Student: The target is the bacterial large ribosomal subunit protein uL18: MIKSVSRNKIRTKRRLRLRKKVLGNAESPRLSIFKSLKYIYIQAIDDAVGNTIVSLTTAAKSFQSENSGLKSFANKDAAKALGTQFAAVLKEKKITRARFDRSGYKYHGTVKELADAIREGGIEV

The starting nanobody, numbered sequentially along its chain, is: QVQLVESGGGLVQAGGSLRLSCAASGFTSSIAIMHWYRQAPGKEREWVAAIMPEVGSTHYADSVKGRFTISRDNAKNTVYLQMNSLKPEDTAVYYCNVEIFYPGDSAEEYWGQGTQVTVSS

Co-folded model of the target and the binder:
């Protein structure tokens, strides 16, 4: 038997409290991140209307085809590639600022690498 | 104990619809990342869709966007895959999957038994 439910419940409860303090809009959307064993998911959310402006994931075949040299789609290298692509899409939509929602994750490792790549791509976070 | 039980598979004509269910126990599905995968004969298992915790944002493989919808019923602790405009290429065993991750770099993955979907021309 695994104690996964209690740990996941704690992370989700912490995430809910952080999300209440971080709200996005069309001009400065909220960046929400989820990381699984195999993949990374990121969205830019306009909380004012409940709309997702941009959604990318390393699980998509298009991402994996463009990044076929990656050893993993959930590591720091994948986070950098995803963040670079995400920033480019945001800039195409004329979005240059965003609010980073850590979602209960510590700000280091893969999450930090993703955020750094978004900043290097020209998004004020 | 974590358990996932898929249901709703069957035989359907091309253009038809099916709704798959994944009943979860041993964890609360609204606080985990839930996935659907599928495996066609002679092919590798492929990711189809995911639903995130909380608000439940959704993500889809390119091949199913616009035709499939993943959703969650928190009262029943159940995740669904609504499959519309089915094609023979959608024929596969469909698997429910949960990923529960912990602080650090560890996570646990659980699979259901699978449910067969067959789309005839």
């Amino acid at each position: 038997m695994i104690k996964s439910v209690s740990r996941n419940k704690i992370r989700t409860k912490r995430r809910l409290r952080l999300r209440k303090k971080v709200l996005g809009n069309a001009e400065s959307p909220r960046l929400s991140i989820f990381k699984s064993l195999k993949y990374i998911y990121i969205q830019a959310i306009d909380d004012a209307v409940g709309n997702t402006i941009v959604s990318l994931t390393t699980a998509a075949k298009s991402f994996q085809s463009e990044n076929s040299g990656l050893k993993s789609f959930a590591n720091k290298d994948a986070a950098k590639a995803l963040g670079t692509q995400f920033a480019a899409v945001l800039k195409e939509k004329k979005i240059t600022r965003a609010r980073f929602d850590r979602s209960g994750y510590k700000y280091h490792g893969t999450v930090k690498e993703l955020a750094d790549a978004i900043r290097e791509g020209g998004i004020e976070v | 104990q974590v358990q996932l039980v898929e249901s709703g598979g069957g035989l359907v004509q091309a253009g038809g619809s099916l709704r798959l269910s994944c009943a979860a126990s041993g964890f609360t599905s609204s606080i985990a990342i839930m996935h659907w995968y599928r495996q066609a004969p002679g092919k590798e298992r492929e990711w189809v869709a995911a639903i995130m915790p909380e608000v439940g944002s959704t993500h889809y493989a390119d091949s199913v966007k616009g035709r499939f919808t993943i959703s969650r019923d928190n009262a029943k602790n159940t995740v669904y895959l609504q499959m519309n405009s089915l094609k023979p290429e959608d024929t596969a065993v469909y698997y429910c999957n949960v990923e529960i991750f912990y602080p650090g770099d560890s996570a646990e993955e659980y699979w259901g038994q699978g449910t067969q979907v067959t789309v005839s021309s």

Tutor: The structures and binding effects here may be plausible, but all are computed rather than measured.

Student: What does H59Y do in the binder's CDR2?

Tutor: It is predicted to be helpful and becomes the current lead. His59 lay against target Tyr41 and Gln43 and hydrogen-bonded to Ser55. Tyr59 gives up that bond but also reaches Ile42. The pose shifts, with binder Tyr37 gaining a hydrogen bond to target Tyr39 and binder Ser57 losing one to Gln43. The larger ring may cover these target strands better.

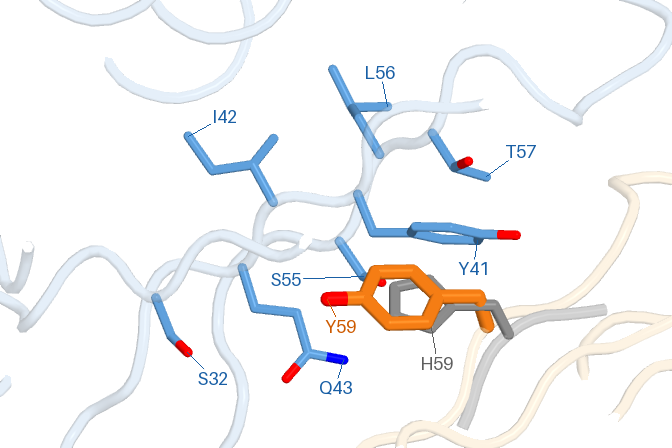
H59Y near target Tyr41, Ile42, Gln43 and Ser55, with the old side chain gray, the new one orange and target residues blue. In every panel, a dashed line is a polar contact in that particular model; the text follows the consensus of the predictions, so the two can differ.

Student: What about I31V, E99L, F101V and S106P together?

Tutor: This variant is a much poorer predicted binder, with no reliable placement on the target. In CDR3, Glu99 hydrogen-bonded to target Ser36, which leucine's side chain cannot do, and Phe101 rested on Ser36 and Leu37. Binder Ile31 and Ser106 had no lasting contacts. No single substitution can be blamed.

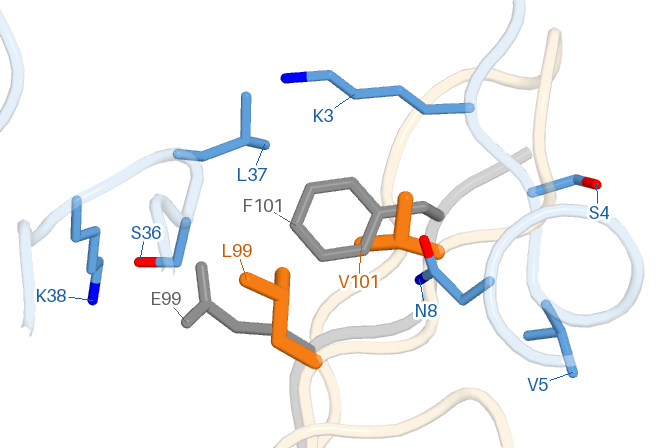
F101V and E99L laid onto the earlier pose, near target Ser36, Leu37 and Lys38.

Student: And I33M, A50Q, T58I and Y102F?

Tutor: They are predicted to be very harmful, leaving the pose uncertain. In the current lead, Ile33 touches target Ser36, Ala50 meets Tyr41, and the Thr58 backbone bonds to Gln43, while Tyr102 makes no consistent contact. Glutamine might crowd the space alanine occupies, but it is not tested alone.

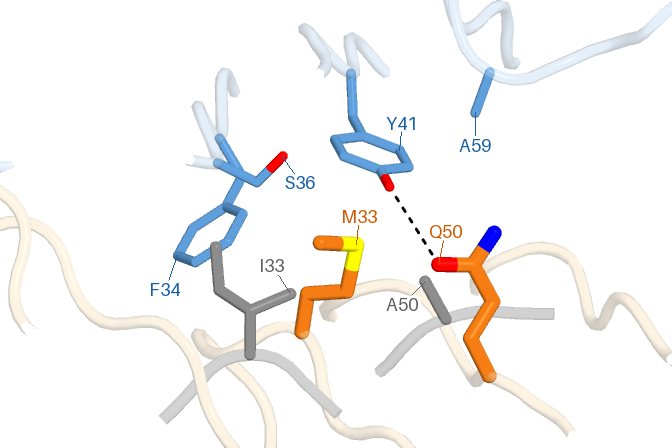
I33M and A50Q beside target Phe34, Ser36 and Tyr41.

Student: How do A50V, E99H, Y102H and G104A fare?

Tutor: The variant is far inferior by the score and docks differently. Val50 still meets target Tyr41, but His99 lies against Phe34, whereas Glu99 bonded to Ser36. His102 and Ala104, at positions previously without steady partners, reach target Arg15 and Lys21. The new contacts apparently do not compensate for leaving the earlier pose.

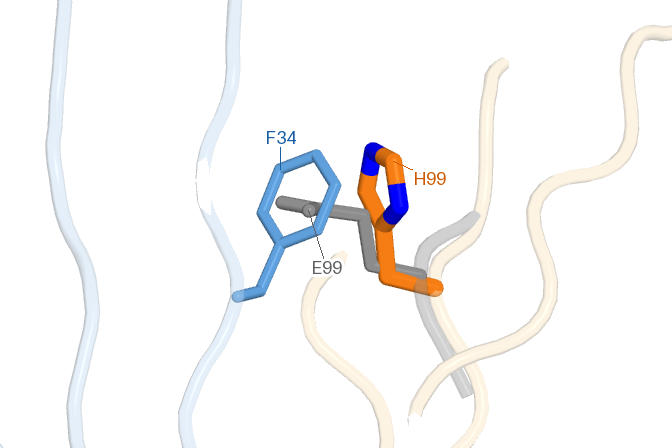
E99H near target Phe34, with the old binder laid onto the new pose.

Student: What happens with I33F in CDR1?

Tutor: It is predicted to bind much more tightly and becomes the current lead. Ile33 touched only target Ser36, while Phe33 spreads across Phe34, Lys35, Ser36 and Tyr41. A broad, flat ring probably fills this aromatic patch more completely than a branched aliphatic chain.

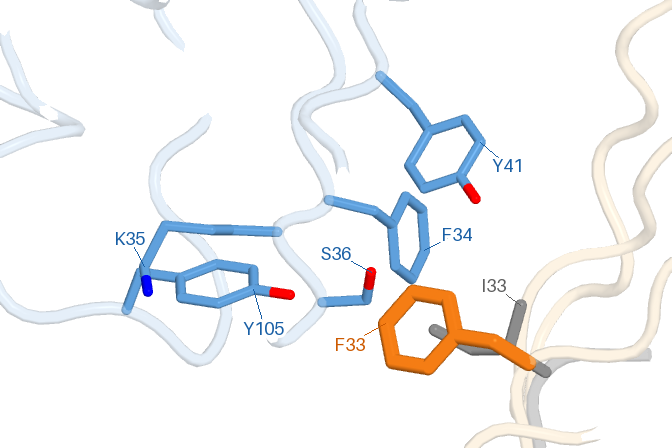
I33F among target Phe34, Lys35, Ser36 and Tyr41.

Student: Next come F33V, E54D, Y59H and D105E.

Tutor: That combination is predicted to bind far more weakly, and no dependable pose emerges. It removes the Phe33 ring and shrinks Tyr59, which now spans target Tyr41, Ile42, Gln43 and Thr57. Binder Glu54 and Asp105 had no stable partners, so the ring changes are the likelier causes.

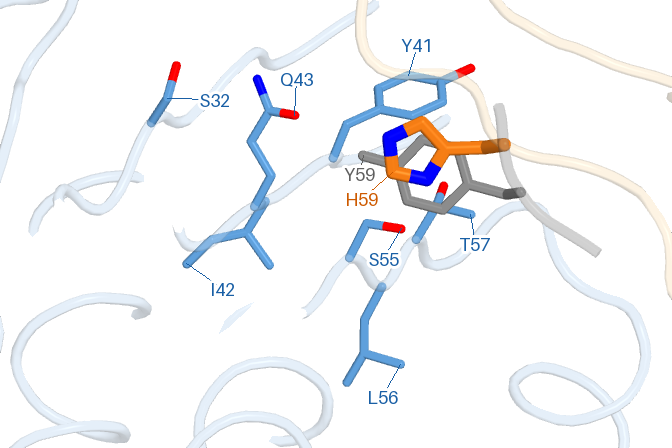
Y59H beside target Tyr41, Ile42, Gln43 and Thr57.

Student: What does E99L do by itself?

Tutor: It is predicted to be severely harmful, and the binder has no convincing placement. In the current lead, Glu99 hydrogen-bonds to target Ser36 and the backbone of Lys38, and also leans on Lys38. Leucine cannot accept those bonds, which suggests that this target loop needs a polar partner.

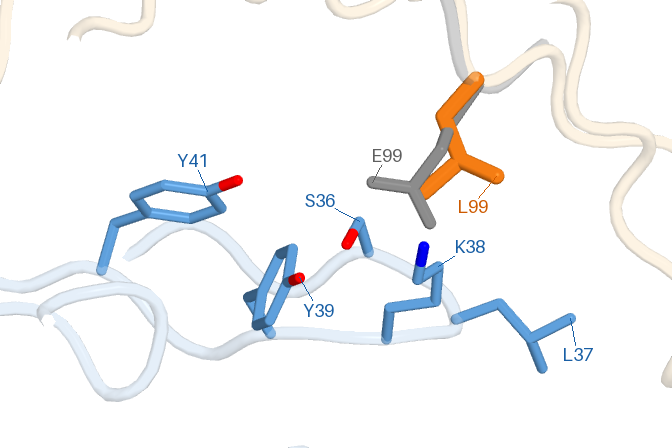
E99L laid onto the earlier pose, near target Ser36, Leu37 and Lys38.

Student: How about I31M, F33Y, Y59H and D105E?

Tutor: The result is a far poorer predicted binder whose pose is unresolved. Binder positions 31 and 105 had no regular contacts. Tyr33 adds a hydroxyl to the ring that met target Phe34 and Tyr41, while His59 reverses an earlier gain. Tyrosine's own effect at 33 remains unknown.

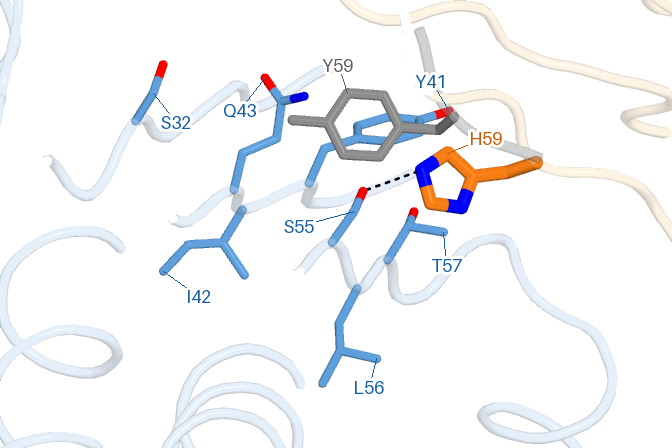
Y59H with target Tyr41, Ile42, Gln43 and Thr57.

Student: And M52L in CDR2?

Tutor: By the score, it is markedly inferior. Leu52 touches target Phe34 and Tyr41 just as Met52 did, although neighbouring binder Pro53 loses contact with Phe34. The contacts hardly explain so large a drop. Perhaps methionine's flexible, unbranched chain fits against these rings better.

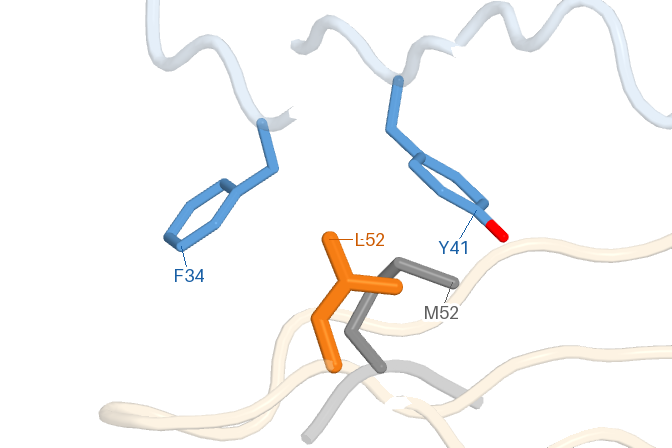
M52L against target Phe34 and Tyr41.

Student: What follows from F33V, Y59H, F101M and D105E?

Tutor: Much weaker binding is predicted, with no trustworthy pose. Binder Phe101 only grazed target Lys35, and Asp105 had no steady partner. The losses of Phe33 and Tyr59, both in broad contact with the target's strands, could mask whatever Met101 does.

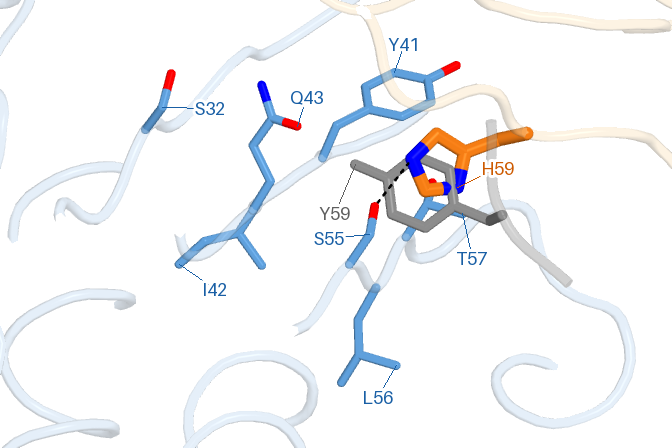
Y59H near target Tyr41, Gln43 and Thr57.

Student: Take F33M, A50P, Y59H and F101G.

Tutor: These are predicted to be highly harmful, and the complex cannot be placed with confidence. Binder positions 33, 50 and 59 all bordered target Tyr41, so that surface changes on several sides. Proline also removes a backbone hydrogen-bond donor, and glycine may loosen CDR3 where Phe101 brushed target Lys35.

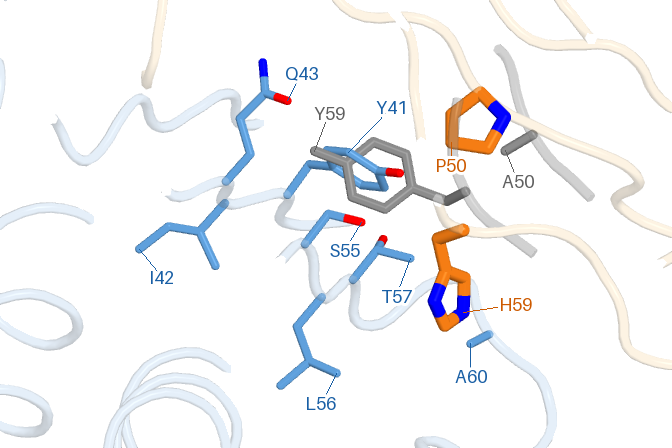
Y59H and A50P around target Tyr41, Gln43 and Thr57.

Student: What of S57G, Y59R, E99G and A107P?

Tutor: This variant is predicted to bind much more weakly and lacks a settled pose. Gly99 cannot make glutamate's hydrogen bonds, and Arg59 replaces a ring with a flexible, charged chain. Binder Ser57 skimmed target Phe34 and Gln43, and Ala107 met Leu37. Any of the substitutions could contribute.

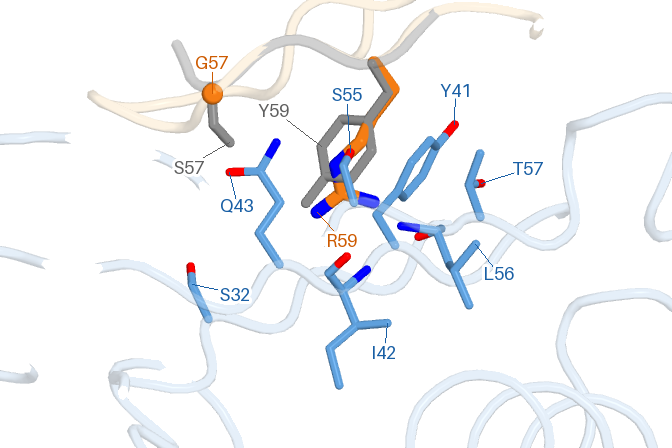
Y59R and S57G laid onto the earlier pose, near target Tyr41, Ile42 and Gln43.

Student: And A32P, F33I, M52I and Y59H?

Tutor: They make a considerably poorer predicted binder. In a shifted pose, Pro32 newly grazes target Phe34, and Ile52 keeps methionine's partners. Ile33 retains Phe34 and Tyr41 but loses Lys35 and Ser36. His59 regains its bond to Ser55 while losing Ile42 and Thr57. Among other losses, binder Glu99 releases the Lys38 backbone. Reduced coverage may outweigh the recovered bond.

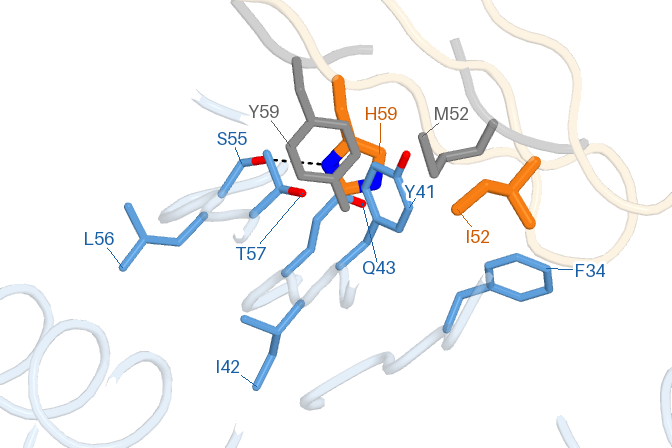
Y59H and M52I beside target Phe34, Tyr41, Gln43 and Ser55.

Student: How does the set S29F, F33I, Y59H and A107G compare?

Tutor: It is greatly inferior by the score, and the pose moves. Binder position 29 still has no steady contact, Ile33 only skims target Phe34 and Lys35, and Gly107 keeps little of alanine's contact with Leu37. Binder His59 and Ser57 recover hydrogen bonds to Ser55 and Gln43, and Glu54 reaches Phe34, but these seem not to replace the lost packing.

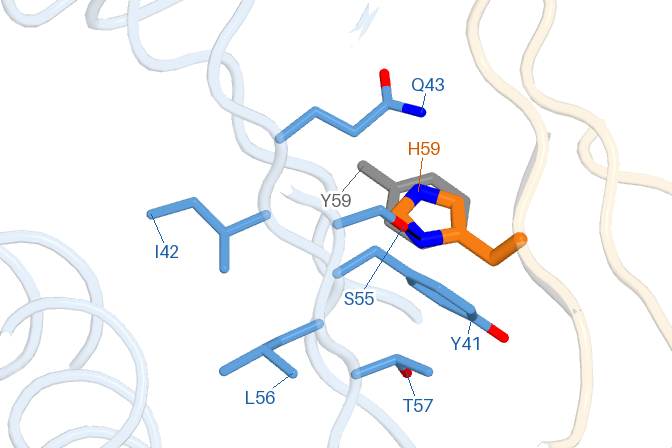
Y59H near target Tyr41, Gln43 and Ser55, with the old binder laid onto the new pose.

Student: What does E109W do in CDR3?

Tutor: It is predicted to do serious harm, leaving no credible pose. Glu109 lay against target Lys38 and formed a salt bridge with it. Tryptophan removes the charge and adds considerable bulk, and either could disturb the fit at this loop.

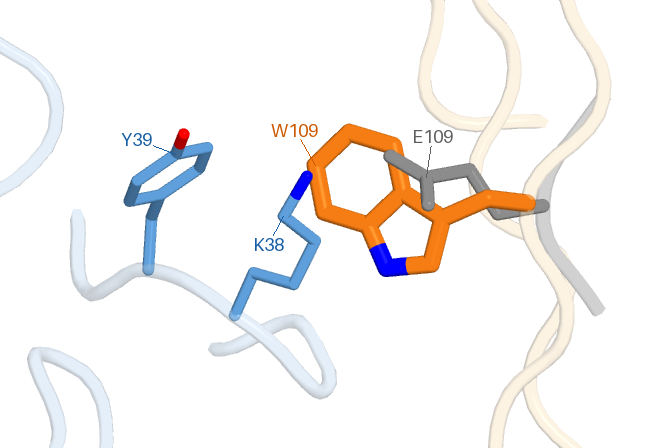
E109W laid onto the earlier pose, beside target Lys38 and Tyr39.

Student: And S57A?

Tutor: It is predicted to bind more weakly, though the drop is less severe. Binder Ala57 makes the same faint contacts with target Phe34 and Gln43 as serine did, so the contacts do not explain the loss of predicted binding.

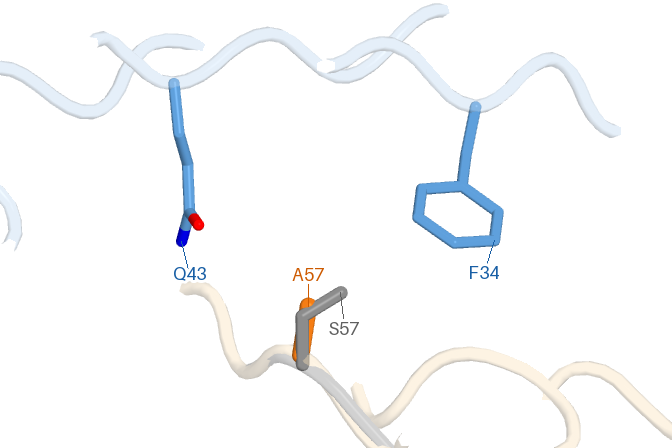
S57A near target Phe34 and Gln43, with the old binder laid onto the new pose.

Student: What about Y59D?

Tutor: This is a much poorer predicted binder, without a well-defined pose. Tyr59 covered target Tyr41, Ile42, Gln43 and Thr57. Aspartate is probably too short to span them, and its charge would be costly to bury. Histidine's showing also fits a preference for a larger ring.

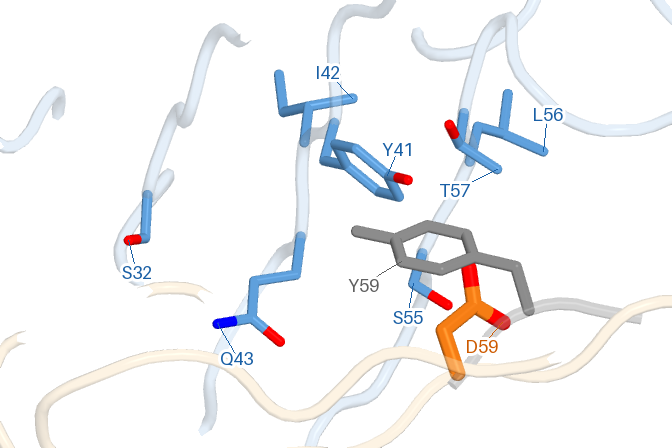
Y59D beside target Tyr41, Ile42, Gln43 and Thr57.

Student: How do A32D, F101M, G104D and D105G turn out?

Tutor: The variant is predicted to bind more tightly and becomes the current lead. Asp32 and Asp104, at positions that lacked steady contacts, form salt bridges with target Lys13 and Lys9, respectively. Where Phe101 only brushed Lys35, Met101 lies against Ser36 and Leu37, and its backbone bonds to Lys13. Gly105, like the aspartate before it, has no regular partner.

The pose shifts, bringing binder Glu99 and Glu109 against Leu37, while binder Tyr37, Trp47 and Pro53 lose contacts with target Tyr39, Ala60 and Phe34, respectively. Charge pairing plausibly helps, but the credit belongs to the whole set.

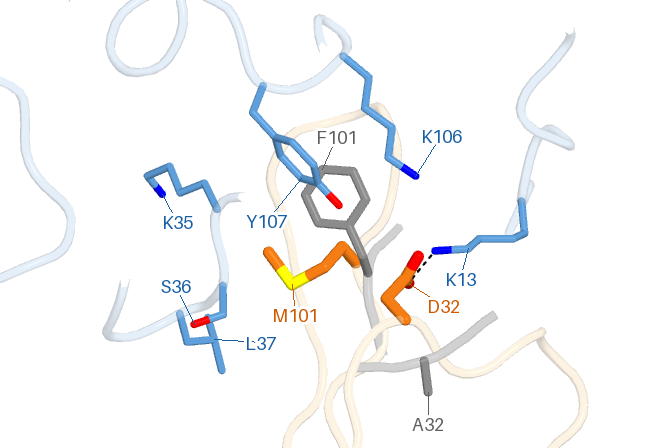
F101M and A32D near target Lys13, Ser36 and Leu37, with the old binder laid onto the new pose.

Student: Which design is best overall?

Tutor: That last variant, which carries H59Y, I33F, A32D, F101M, G104D and D105G. It is a far better predicted binder than the starting design, with a confidently modelled interface: QVQLVESGGGLVQAGGSLRLSCAASGFTSSIDFMHWYRQAPGKEREWVAAIMPEVGSTYYADSVKGRFTISRDNAKNTVYLQMNSLKPEDTAVYYCNVEIMYPDGSAEEYWGQGTQVTVSS

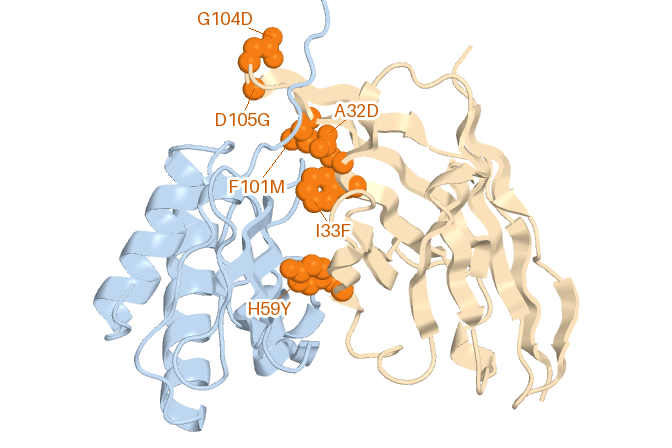
The final complex, with the target pale blue, the binder pale orange and side chains that differ from the start as orange spheres.

Student: What does this target want from a binder?

Tutor: The predictions favor broad coverage of the target's strands around Phe34 and Tyr41, with phenylalanine at binder position 33, tyrosine at 59 and methionine at 52. They favor Glu99 as a hydrogen-bonding partner for the target's Ser36 to Lys38 loop, Glu109 beside that loop, and serine over alanine at 57. Aspartates at 32 and 104, facing target Lys13 and Lys9, are favored together with Met101 and Gly105, though only as a group.

Binder His35 also bonds to Tyr41, and framework Trp47 and Glu46 meet target Thr57 and Lys61, but these positions are never varied. The predictions argue against shrinking the rings at 33 and 59, putting aspartate at 59 or leucine at 52, and replacing the glutamates at 99 and 109 with hydrophobic side chains.